# Minibinder design against a MutT-like nucleotide pyrophosphohydrolase

The target is a MutT-like nucleotide pyrophosphohydrolase from unclassified Caudoviricetes.

Target sequence: MNRDETKPRPKVGVSLLIVREFEGKPFVLLGQRKGSHGENEWGTPGGHQEFGESYEDTALNEKTEECGDKLVISRPRFLCLTNMRAYMDQGKHYADVGMVAHWISGDPQLMEPEKCLGWTWHPIDRLPSPLFEPVENLVISYHTGQPYFA

Starting binder: MSDIEEEIRRLLEQIEERGLDASEKYTLLKLALRRLRRRLGRKGERSPRIDELYRMLMRMLMEAAREEAREERRRRRRRRR

Structure prediction before any mutation:
């Protein structure tokens, strides 16, 4: 192989779209990112896949770590894959596994205030700006079924 | 008007003028959205006008994506006959 094996490699991460209906209208859980790539962009709960985790494990673990265990959601399912290259000028490249779940009960708590400015519900037809790149794709996939974003 | 606003305005004019199909519109709108997101992440470049432009591009992108999905469903139904 001609490639240098010591070059940096993309990481695997998960983004979790949590959908809650208010009077039949879908809302999604977003927070403004802080202290990392995509700072001030609106993101979902999510983070790095750890060794041995399924993507569902990663989604649920990150939800609990960031939003607490009083927020109860359905088992996450796969929605789309984003080849997340938009932040390479900040040294970040991820295979972002986009997952979706629906809200069952409870409210999010801000468990990691150093990473996020707070969690709020937003109508899916009036989202805040700008969105973290994989969240743009999650929303598109939620409406269209598109499974892959290059 | 800022440089990014003018760039996006020209792109939107081209989209309207050139009878582009849904896939072509999607591709160009996705690119524009990426460029605009980068500008919104920089200090001093954020404004209500730029935020509104981002939201407008998102709405147009969603419309193009839905149109493309409808076209694909119609193609599949015809093949099943």

All structures here, and every verdict on whether a change strengthens, weakens or maintains binding, come from computation rather than measurement.

## The binder's loop and helix 3

The first design, R46L/R55Y, is expected to hurt relative to the starting binder, which remains the parent. In the binder's loop, Arg46 hydrogen bonds to the backbone of target Ser129, which leucine's side chain cannot do. On helix 3, Arg55 only grazes the target, whereas Tyr55 rests against target Asp125 and Arg126 and hydrogen bonds to the Asp125 backbone. The loop change may outweigh that gain, but the two are not separated.

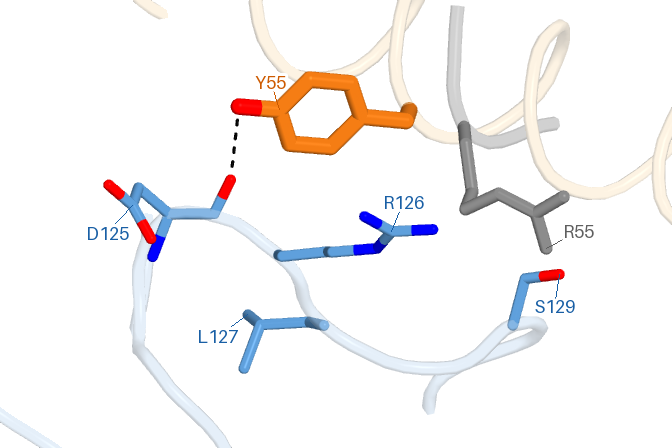
R55Y near target Asp125, Arg126, Leu127 and Ser129, with the old side chain gray, the new one orange and target residues blue. Dashes in these pictures mark polar contacts in a single prediction; only those that persist from model to model count as bonds in the text.

With M62Y, the modelled interface deteriorates sharply. Binder Met62 lies against target Val139, Ile140 and His143, and with tyrosine there the binder cannot be placed reliably. A rigid ring probably fits poorly where flexible methionine can adapt.

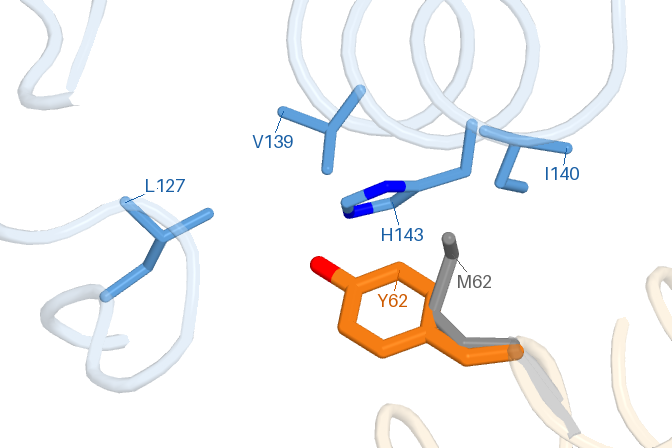
M62Y with target Leu127, Val139, Ile140 and His143.

D51Q/M62A is expected to hurt. Binder Gln51 loses the hydrogen bond that Asp51 makes to target Ser129, and the bond from binder Arg46 goes too. Ala62 is too short to cover methionine's patch and only brushes target Thr144. Either change could be responsible.

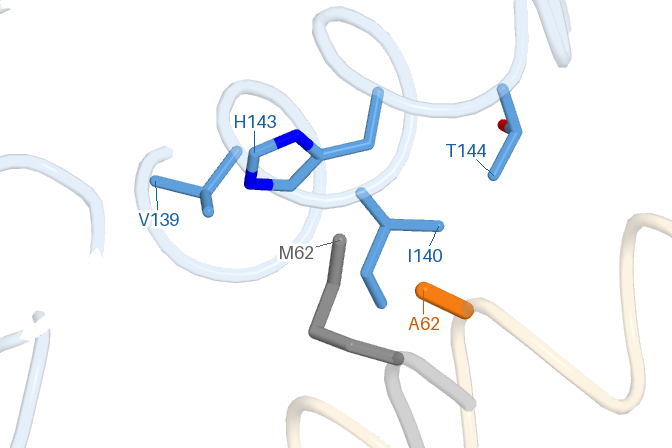
M62A with target Val139, Ile140, His143 and Thr144.

## The end of helix 2 and the loop

The modelled interface improves with L40M, and this design becomes the parent. Binder Leu40 sits against target Pro130, while the longer, unbranched methionine covers Ser129 as well, which may explain the gain. Elsewhere, binder Tyr26 gains a hydrogen bond to target Gln146. Binder Arg37 and Met58 settle against target Glu136, with Arg37 leaving Pro130.

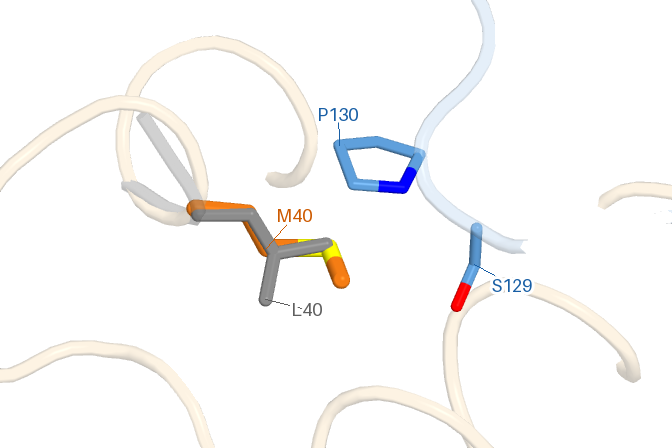
L40M with target Ser129 and Pro130.

K43M leaves the modelled interface about as good as the parent's and is not kept. Neither lysine nor methionine at this helix 2 position makes a lasting contact with the target.

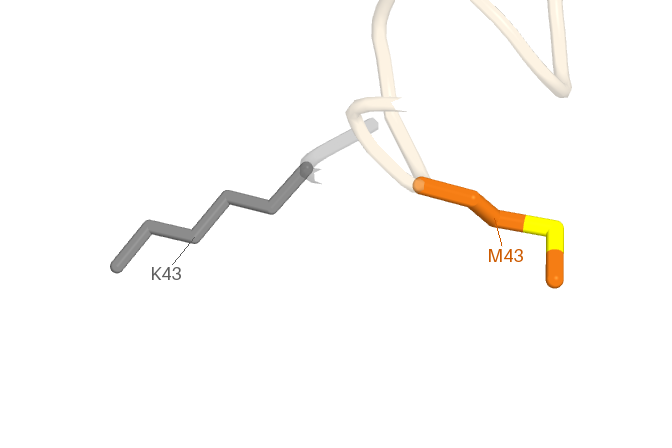
K43M, with the old binder laid onto the new pose and no target residue close enough to draw.

R46P is expected to hurt. Proline cannot donate a hydrogen bond to the backbone of target Ser129 and finds no other stable contact. It may also constrain the loop unfavorably. Farther away, binder Arg66 loses its hydrogen bond to target His143.

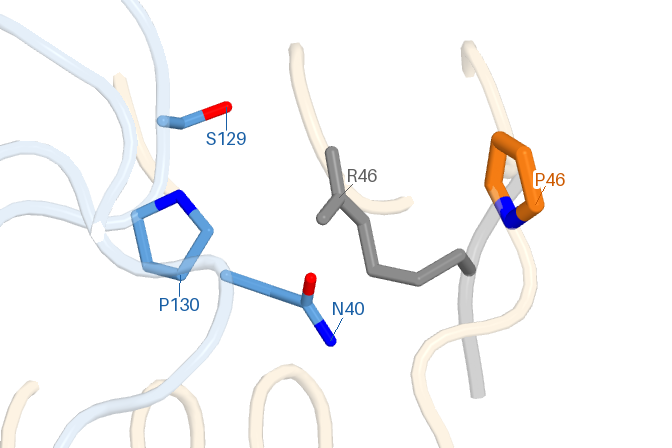
R46P with target Asn40, Ser129 and Pro130.

## Around the target's Glu133–Asn137 stretch

Under K30S/Y54V, the modelled interface deteriorates. In the parent, binder Lys30 on helix 2 hydrogen bonds to target Asn137. Binder Tyr54 on helix 3 lies across target Ser129, Pro130 and Leu131, hydrogen bonding to Glu136 and the Leu131 backbone. Neither short replacement holds a contact, and the binder adopts a different pose. The loss cannot be assigned to either change alone.

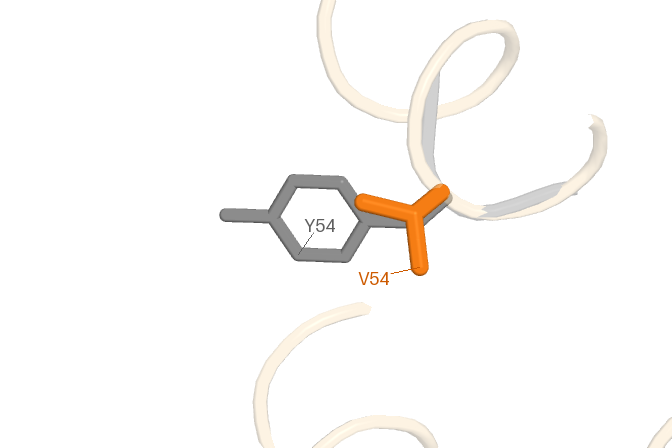
Y54V, with the old binder laid onto the new pose and no target residue close enough to draw.

R34Q is expected to make little difference, so the parent stays. Both side chains merely skim target Glu133 from helix 2, suggesting that this positive charge contributes little despite the nearby acid.

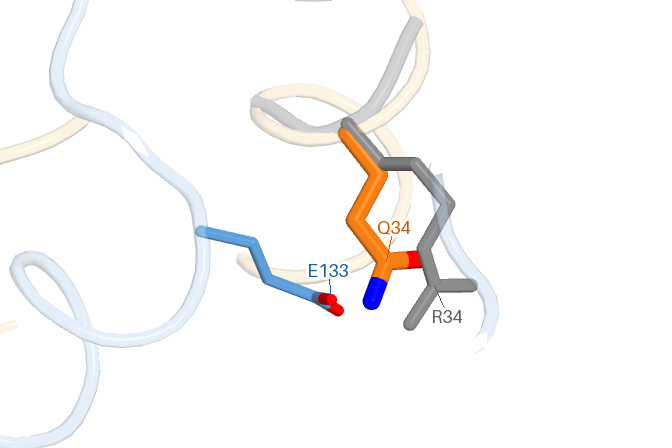
R34Q with target Glu133.

Y54Q/M58F is expected to hurt badly. Binder Gln54 still touches target Ser129 and Pro130 and hydrogen bonds to Ser129, but lacks tyrosine's bonds to Leu131 and Glu136. Binder Phe58 adds target Val139 to methionine's contact with Glu136. Binder Lys30 gains a salt bridge to that glutamate, while binder Tyr26 and Asp51 lose their hydrogen bonds. Losing the tyrosine is a plausible cause, though the bulkier Phe58 may contribute.

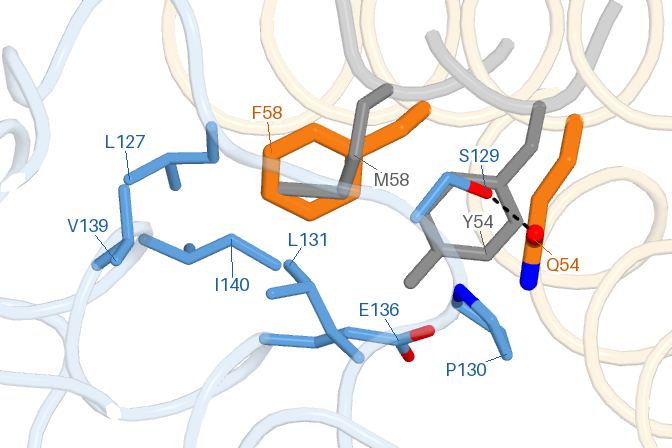
Y54Q/M58F with target Leu127, Ser129, Pro130, Leu131, Glu136, Val139 and Ile140.

The modelled interface deteriorates with K30R. Arginine retains both the positive charge and the hydrogen bond to target Asn137, so its own contacts do not explain the result. Its larger head may shift helix 2, since binder Arg37 no longer rests on target Glu136 and binder Arg38 loses a salt bridge to target Asp89.

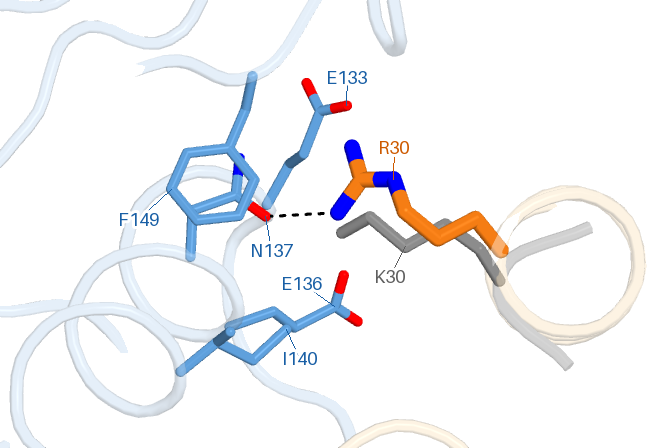
K30R with target Glu133, Glu136, Asn137, Ile140 and Phe149.

## The loop beside target Ser129

R46K is expected to be roughly neutral and is not carried forward. Lysine gives up the bond to target Ser129 and only grazes target Gln32. Elsewhere, the backbone of binder Gly41 gains a hydrogen bond to target Asn40, while binder Arg66 leaves target His143. The Ser129 bond thus appears dispensable. A flexible, positive side chain may be what matters, since lysine is tolerated and the proline and leucine designs fare worse.

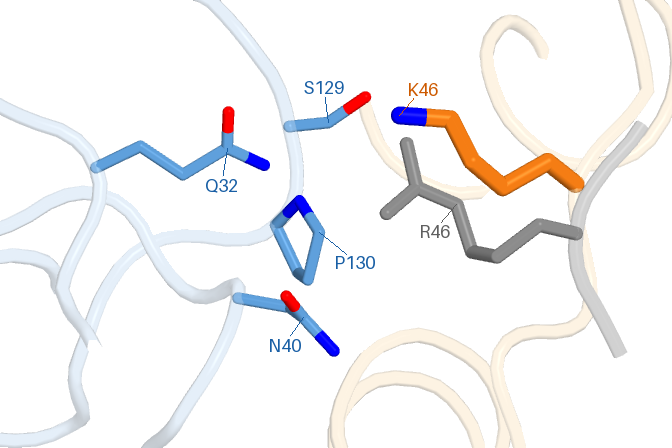
R46K with target Gln32, Asn40, Ser129 and Pro130.

## Along the target's Glu136–Thr144 helix

K30L is expected to hurt severely, and no dependable pose emerges. Leucine can neither hydrogen bond to target Asn137 nor complement the charge of nearby Glu136. Taken with the serine and arginine designs, this suggests a need for lysine's particular combination of reach, charge and slimness.

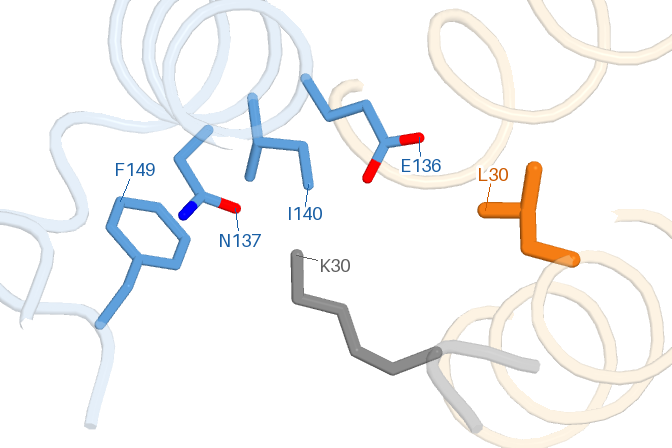
K30L laid onto the parent's pose, with target Glu136, Asn137, Ile140 and Phe149.

With R66T, the modelled interface holds about level, and the parent is unchanged. Binder Arg66 on helix 3 leans on target His143 and hydrogen bonds to it, whereas threonine just brushes target Thr144. The histidine contact seems to be worth little.

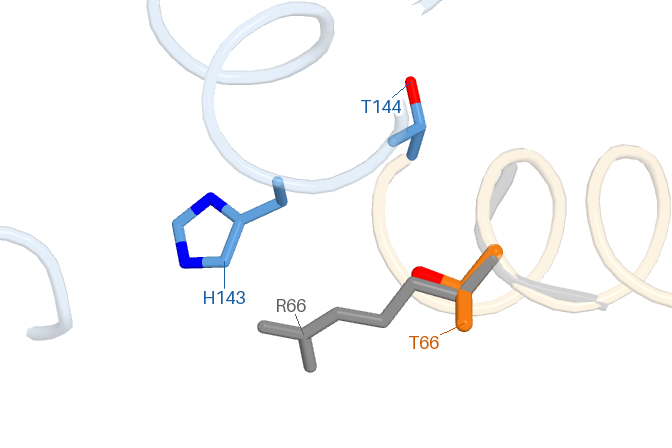
R66T with target His143 and Thr144.

The modelled interface deteriorates greatly with Y54I, leaving the binder's placement uncertain. Isoleucine is hydrophobic, but lacks the flat ring that covers target Ser129–Leu131 and the hydroxyl available for bonding to Leu131 and Glu136. This isolated change supports the inference that losing Tyr54 also harms the valine and glutamine designs.

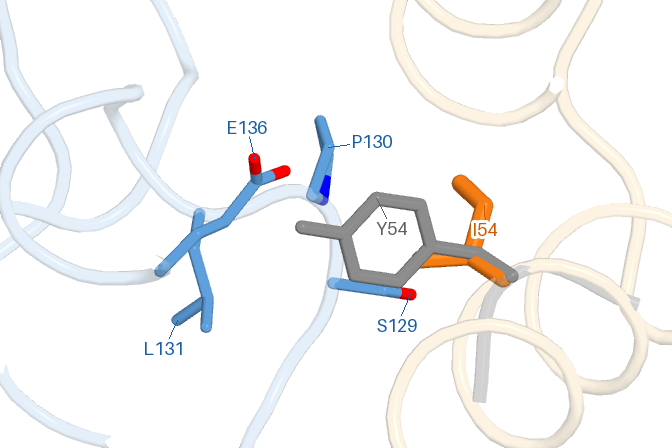
Y54I laid onto the parent's pose, with target Ser129, Pro130, Leu131 and Glu136.

## The edges of the interface

Y26F/A69I is expected to help, and both changes join L40M in the parent. On helix 2, binder Phe26 trades tyrosine's hydrogen bond to target Gln146 for contact with target Phe149. On helix 3, Ala69 scarcely reaches target Thr144, but Ile69 lies along Thr144, Gly145 and Gln146. Binder Lys30 also gains a salt bridge to target Glu136. Greater nonpolar coverage is a likely reason, although neither change is tested alone.

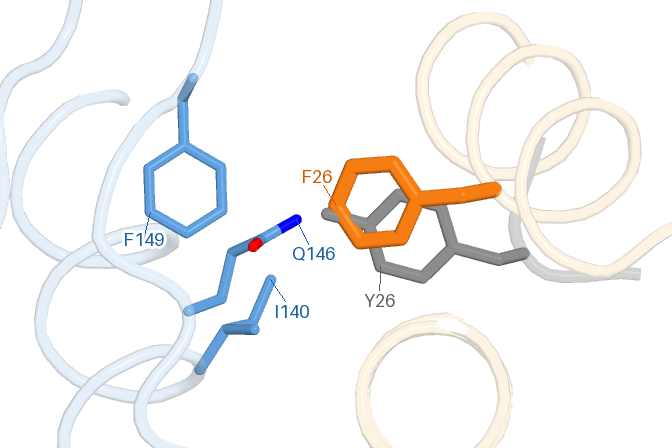
Y26F with target Ile140, Gln146 and Phe149.

With G41A, the modelled interface improves, and the change is kept. Binder Gly41, late in helix 2, makes only glancing contact with target Asn40 and Pro130. Alanine nestles against target Glu41, and its backbone hydrogen bonds to Asn40. Binder Arg37 gains a salt bridge to Glu41 as well. Alanine favors helices more than glycine does, so it may also steady this turn.

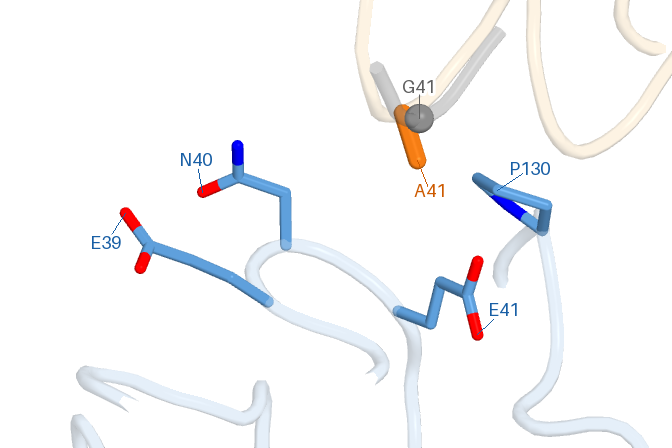
G41A with target Glu39, Asn40, Glu41 and Pro130.

## What the target wants from a binder

The best design carries Y26F/L40M/G41A/A69I. It is predicted to bind far better than the starting binder, with a confidently modelled interface.

Final binder: MSDIEEEIRRLLEQIEERGLDASEKFTLLKLALRRLRRRMARKGERSPRIDELYRMLMRMLMEAAREEIREERRRRRRRRR

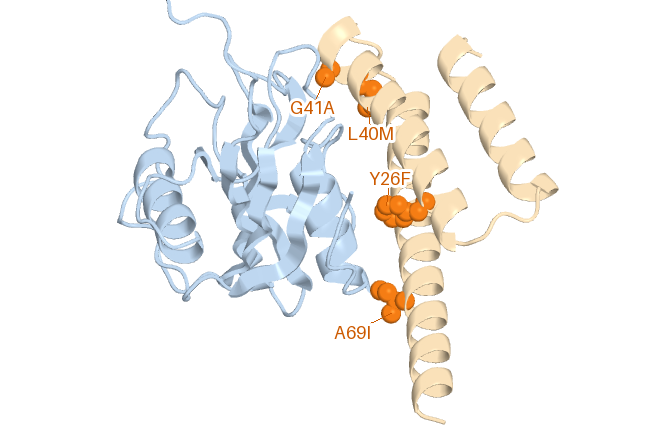
The final complex, with the target pale blue, the binder pale orange and side chains that differ from the start as orange spheres.

The predictions favor three anchors on the binder. Lys30 pairs with target Glu136 and Asn137, Tyr54 covers target Ser129 and Pro130 while bonding to Leu131 and Glu136, and flexible Met62 lies against target Ile140, His143 and Thr144. Binder Arg37, Arg38 and Arg42 complement the target's acidic Glu41, Glu136 and Asp89, though these arginines are never varied.

Around this core, the predictions favor added nonpolar contact from the binder: methionine at 40 over target Ser129 and Pro130, alanine at 41 beside target Glu41, and, as a pair, Phe26 and Ile69 near target Phe149 and Thr144. Binder position 46 accepts arginine or lysine, while positions 34, 43 and 66 tolerate the replacements tried.

The changes to avoid, by these predictions, are leucine or even arginine at binder position 30, loss of the tyrosine at 54, tyrosine at 62 and proline at 46.